Minibinder substitutions at a loop-rich site on a protein tyrosine phosphatase

A tryptophan on a surface loop was the most distinctive residue of the target site, which also held two adjacent tyrosines and several acidic side chains. The target was a protein tyrosine phosphatase from Gammaproteobacteria, and the binder had 89 residues. All structures and binding outcomes came from computed predictions of the interface, and none was measured.

Target sequence: MSTESIKVLMVCLGNICRSPTAEVAFRNEVAKRKLEHLFDIDSAGTGTWHIGEKPDKRSRAAAALRNMDLDPLQARTMAPEDFHHFDYIFAMDAQNHSDLKAMEPNNAKSSVQLFLTWPNKADGQDGYQEVPDPYYSGEEGFELVLDLVEAASKDILDHIIDTHQLS

Starting binder: MLEYEPKESELKNALKALIWKTKGQPGELKFAVEKADGKVAFVVFKANVKGEIKYYVVILDLEEDRATNIREYKTEEEVIEFLKKNAGL

Predicted structure:
């Protein structure tokens, strides 16, 4: 009936490679299922020194070949309000998760989780429990990020649909 | 392993990332290594954070002269493993 949107935030350190890619992958998966009207999707970084930057050009180029448009995005840093606004906050790796938990206020309403292992994927996605930073992983790292975030986005959305009894 | 001496600006950028991560601890520079492509460096620090010794790897973009990531580890052995995997050792 009058249902508030489900608010999802993707987080890495810089918000220029991993989390913007995960944002668009998840948004695209939501769109494929015609659920755009039920979701608000964003990304952010735990660090502060990339604010206002576009995603890394290599991330943008690799994503574009898969019809994922990262060009409109600009990096931002986490704000305390995010822990009260978002229902789900997904960390790209364990150190991102640890940083988020350290920033989390005592009365936060959001659920802070690891992107590749939530809700119950002990082995993660294709044996990866963390989305590797492609910045230092070589050129193949950007394709790996895309593979992981697309696949995990499907599983995350399936679980959210079931939990919230959508569609 | 390609030993690397960070330029003054690069070290400043690495220290900013370290100070942010450690919430104010300056740390001790241990060493730096460069990837073979000359585009990325890894700067390793040791710091005492609230009585616990920790190791930090700051990843530098040498072309844009900026830090892009920082990793925290409990031991130097973990740092070496990270570098073997990611720095092309």

In the starting model, binder W20 on helix 1 lay against target L13, T46, G47 and W49. Strand 4 supplied much of the polar contact, and several binder residues surrounded target Y135 and Y136. Each design altered the binder and was compared with the working design, the best up to that point.

Design 1. R71→N replaced a strand 4 arginine that formed a salt bridge with target D93 and leaned on Q95, and F82→L replaced a helix 2 ring touching target Y136. Predicted affinity was much lower, and the complex could not be modelled reliably. Loss of the charge pair, the aromatic contact or both may have been responsible.

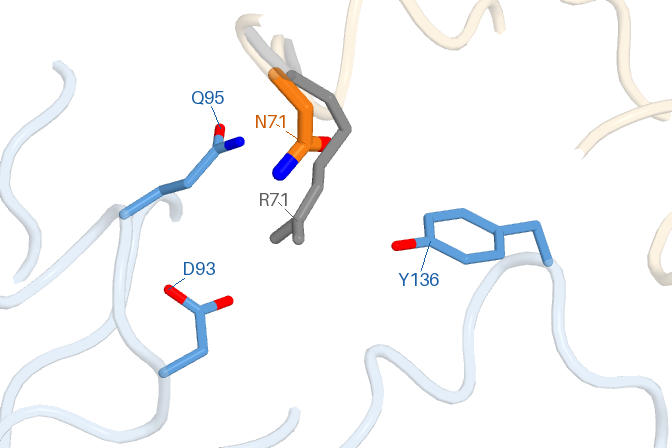
R71→N overlaid on the earlier pose near target D93, Q95 and Y136, with the old side chain gray, the new one orange and target residues blue. Here and below, any dashes link polar atoms that lie close in one sampled model; some don't hold up in repeat predictions, and the text doesn't count them.

Design 2. A17→K changed a helix 1 alanine resting against target W49, and V40→T changed a strand 2 valine that grazed target Y135. Predicted affinity fell sharply, leaving no dependable pose. Both substitutions put polar groups beside aromatic rings, and lysine may also have been too long.

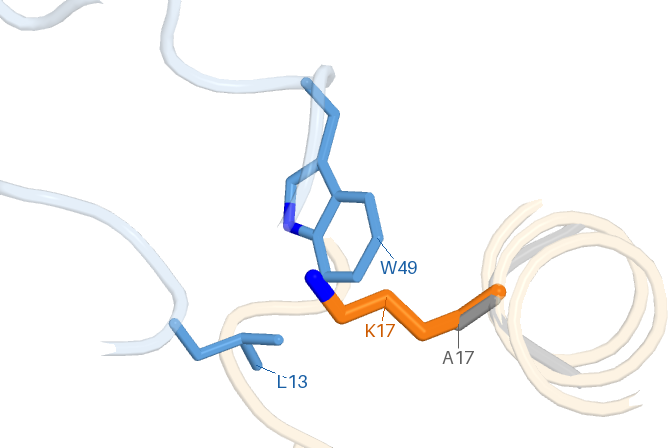
A17→K overlaid on the earlier pose, with target L13 and W49.

Design 3. E72→R was paired with F82→I. The backbone of E72, on strand 4, had hydrogen-bonded to target Q95, while F82 touched target Y136. The pair gave far lower predicted affinity and an uncertain placement. F82 had also been replaced in design 1, suggesting that its ring mattered, although neither design isolated it.

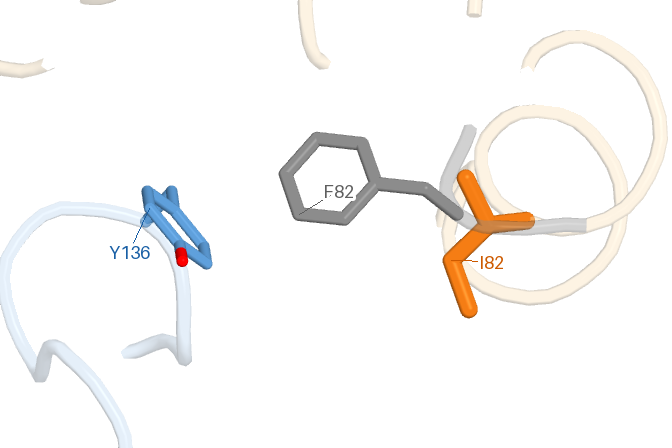
F82→I overlaid on the earlier pose, with target Y136.

Design 4. I70→K altered a strand 4 residue at the fringe of target L13, W49 and Q95, and N86→D altered a helix 2 residue lying against target Y136. Predicted affinity was much lower, with no trustworthy pose. Placing charges in these largely uncharged surroundings may have carried a desolvation cost.

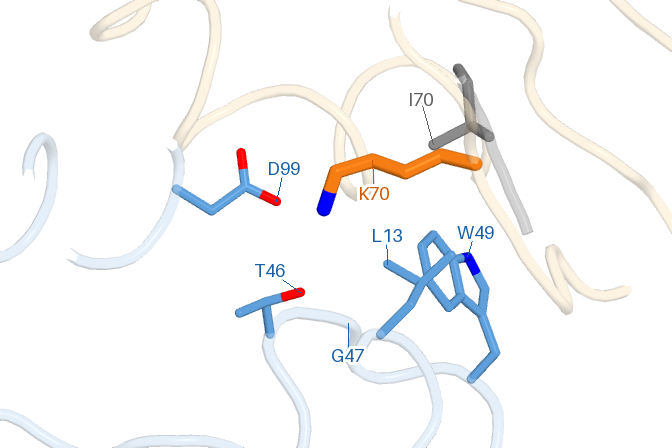
I70→K with target L13, T46, G47, W49 and D99.

Design 5. K35→L removed a strand 1 lysine hydrogen-bonded to the backbone of target Y136. R66→Y removed a strand 4 arginine that touched target H50 and paired with E53. A large drop in predicted affinity followed, and the binding geometry was unresolved. Tyrosine could not have kept the salt bridge, which was one plausible cause.

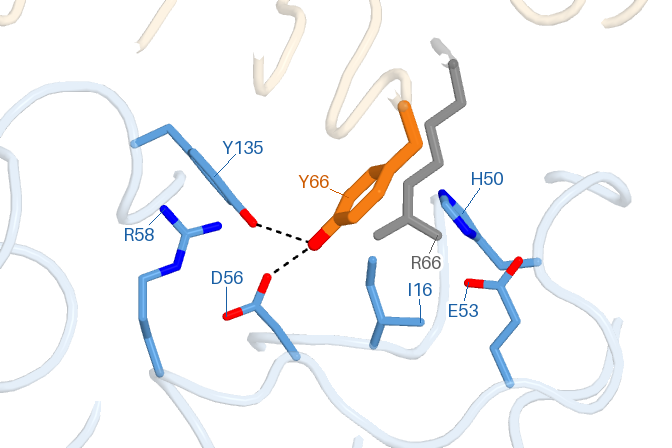
R66→Y with target H50, E53, D56, R58 and Y135.

Design 6. E34→K on strand 1 and V49→Y on strand 2 changed binder residues that had no persistent contact with the target. Predicted affinity was lower, and no reliable pose emerged. The interface contacts did not explain this result.

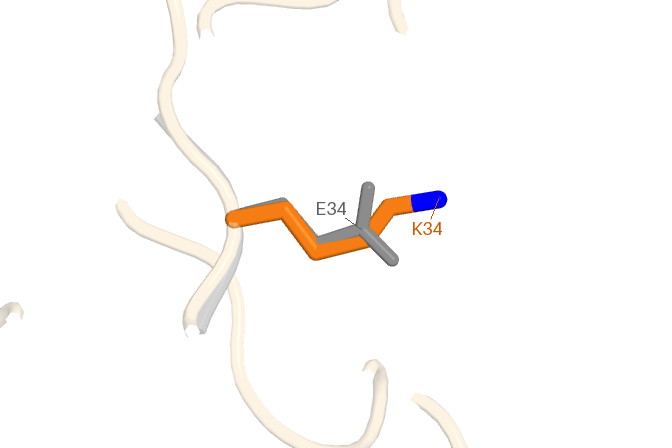
E34→K, with no target residue near enough to be drawn.

Design 7. A67→M lengthened a strand 4 residue whose backbone hydrogen-bonded to target W49, and T75→S changed a loop residue that did not engage the target. Predicted affinity was higher, and this became the working design. M67 lay against W49, and its backbone bond now went to target H50, while S75 stayed off the interface. The flexible, nonpolar methionine probably covered more of the tryptophan, although its effect was not tested alone.

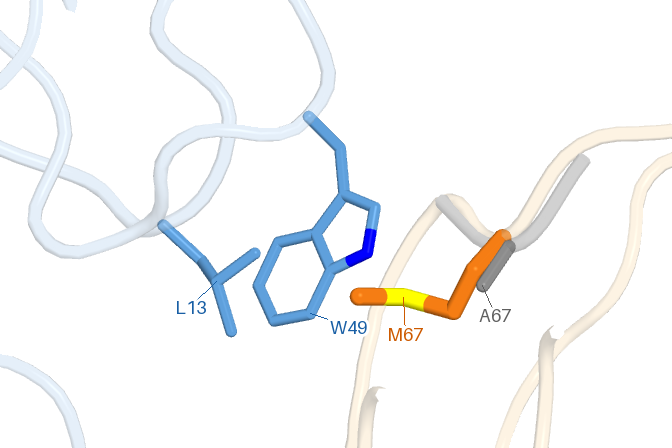
A67→M with target L13 and W49.

Design 8. K21→H replaced the helix 1 lysine that formed a salt bridge with target D99, and V58→I changed a strand 3 residue without regular target contact. Predicted affinity was far lower, and the pose was uncertain. Histidine, shorter and mostly neutral, was probably a poor partner for the aspartate.

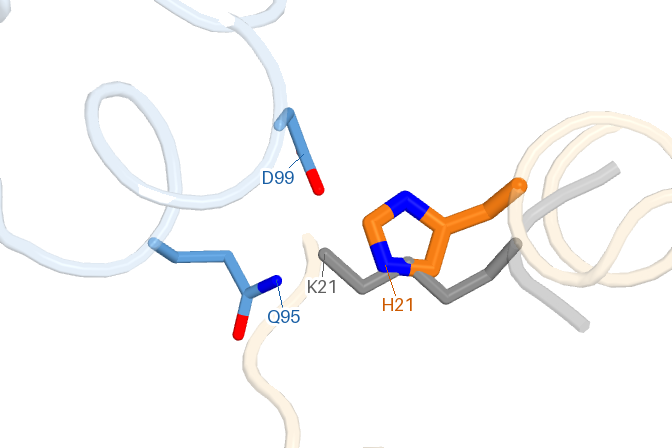
K21→H with target Q95 and D99.

Design 9. K35→A removed the side chain bonded to the backbone of target Y136, and Y73→L changed a strand 4 residue that brushed target Q95. The result was much lower predicted affinity, without a credible pose. The cause was unclear, since Y73 might also have supported the binder's own fold.

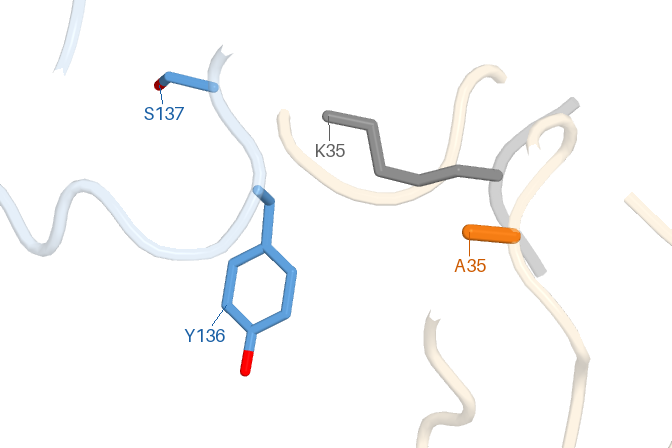
K35→A with target Y136 and S137.

Design 10. K35→E reversed the charge beside target Y136, and D61→H replaced a strand 3 aspartate that touched and hydrogen-bonded to target Y135. Predicted affinity dropped steeply, and the binder could not be placed with confidence. Histidine may have disturbed the fit to Y135, or glutamate may have suited this acidic site poorly.

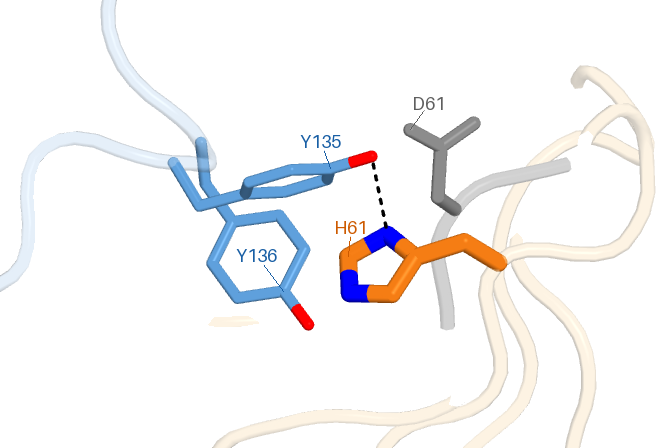
D61→H with target Y135 and Y136.

Design 11. R66→L and N69→E both lay on strand 4. In the working design, R66 paired with target E53 and hydrogen-bonded to H50 and Y135, while N69 hydrogen-bonded to target D133. Predicted affinity was much lower, with no settled pose. Leucine could make none of the arginine's polar bonds, and glutamate was likely to repel D133.

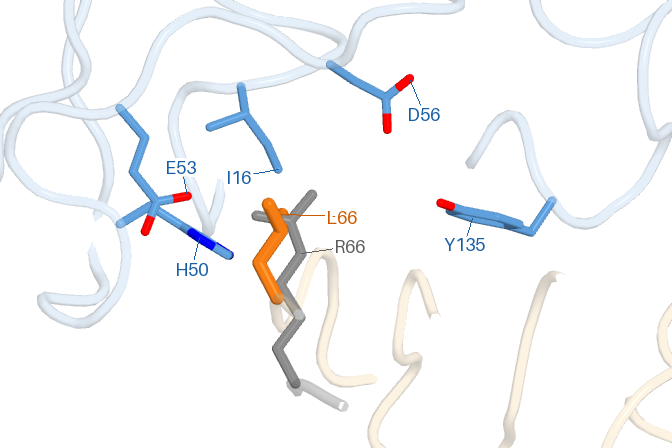
R66→L with target I16, H50, E53, D56 and Y135.

Design 12. K21→W and R66→F put aromatic rings in place of the binder residues paired with target D99 and E53, respectively. Predicted affinity fell a long way, and the modelled arrangement was unreliable. As with the earlier substitutions at these positions, the loss of positive charge facing an acid was a likely cause.

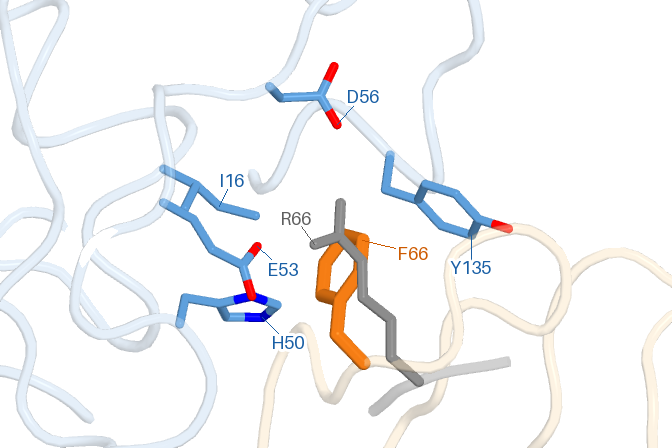
R66→F with target I16, H50, E53, D56 and Y135.

Design 13. M67→Y replaced the methionine against target W49, and R71→L replaced the arginine that met target D93 and Q95. Far lower predicted affinity resulted, and no pose was well supported. The D93 salt bridge was no longer possible, as in design 1, and the rigid tyrosine may have crowded W49.

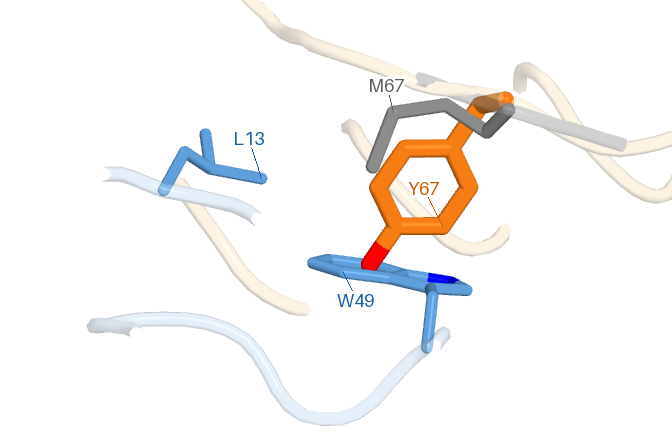
M67→Y overlaid on the earlier pose, with target L13 and W49.

Design 14. L11→A shortened a helix 1 residue outside the interface, and K35→V replaced the lysine bonded to the backbone of target Y136. Predicted affinity rose, and both substitutions entered the working design. V35 only skimmed Y136 and A11 remained out of contact, but binder V40 settled against target Y135 and Y136, and M67 reached target L13. The contact between binder A17 and target W49 was lost, as were the hydrogen bonds from R66 to target Y135 and from M67 to target H50. Closer nonpolar packing may have outweighed these losses. The K35 bond was evidently dispensable here, so the drops in designs 5, 9 and 10 could have come from the accompanying substitutions or from the particular residue at position 35.

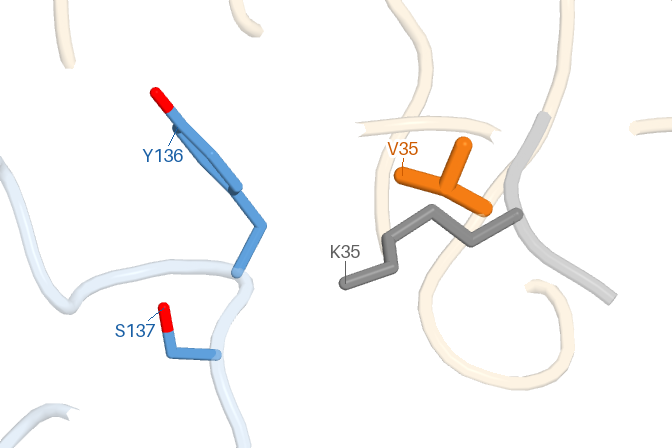
K35→V with target Y136 and S137.

Design 15. Two strand 4 acids were changed by D65→N and E72→R. D65 had made no lasting target contact, and E72 had bonded to target Q95 through its backbone. Predicted affinity was higher, making this the working design. R72 kept the backbone bond, hydrogen-bonded to target S98 and formed a salt bridge with D99. Binder R66 also came against target W49, while N65 stayed clear. Exchanging an acid for a base near D99 probably helped, which pointed to F82→I as the likelier liability in design 3, although the background differed.

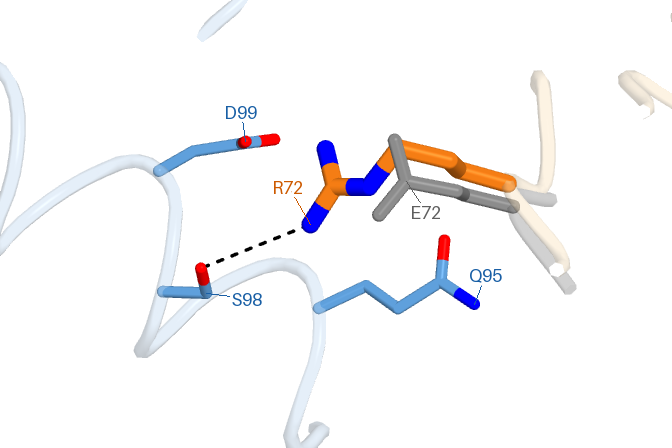
E72→R with target Q95, S98 and D99.

Design 16. V40→A and F42→L shrank two strand 2 residues, the first touching target Y135 and Y136 and the second Y136. Predicted affinity was lower, so neither was kept. L42 still met Y136, but A40 only grazed Y135. At target Y136, binder V35 gained contact and A36 lost it, and binder W20 shifted from target L13 and T46 to T48. The smaller side chains probably supported the tyrosines less well.

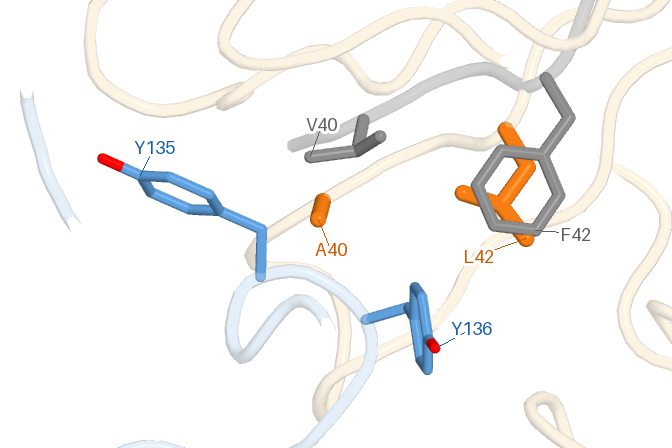
V40→A and F42→L with target Y135 and Y136.

Design 15 was the best overall, with a confidently modelled interface and much higher predicted affinity than the start. It carried L11→A, K35→V, D65→N, A67→M, E72→R and T75→S.

Final binder: MLEYEPKESEAKNALKALIWKTKGQPGELKFAVEVADGKVAFVVFKANVKGEIKYYVVILDLEENRMTNIRRYKSEEEVIEFLKKNAGL

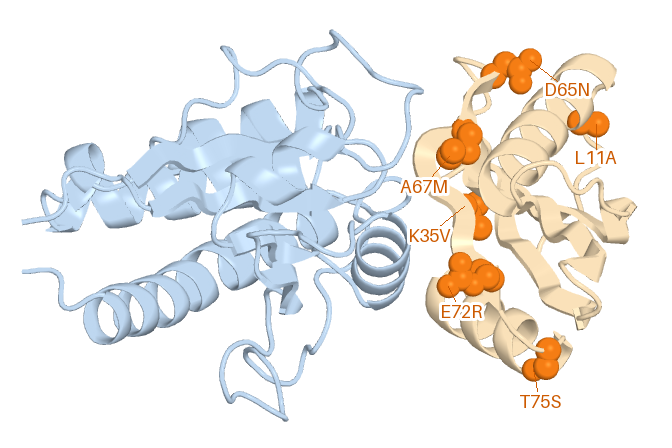
The final complex, with the target pale blue, the binder pale orange and side chains that differ from the start shown as orange spheres.

The predictions favored nonpolar cover for the target's exposed rings. Binder W20 and the flexible M67 covered target L13 and W49. Binder A36, V40, F42, I59 and the neutral N86 surrounded target Y136, while V40, T68 and the hydrogen-bonding D61 met target Y135. For the target's acids, the predictions favored long, positive side chains, with binder R66 facing E53, R71 facing D93, and K21 and R72 facing D99. The neutral amide of binder N69 suited target D133.

The predictions disfavored designs that removed these positive charges, added charge at binder positions 17, 69, 70 or 86, shrank V40 and F42 together, or replaced F82. Because every design changed two residues, these preferences for single positions remained inferences.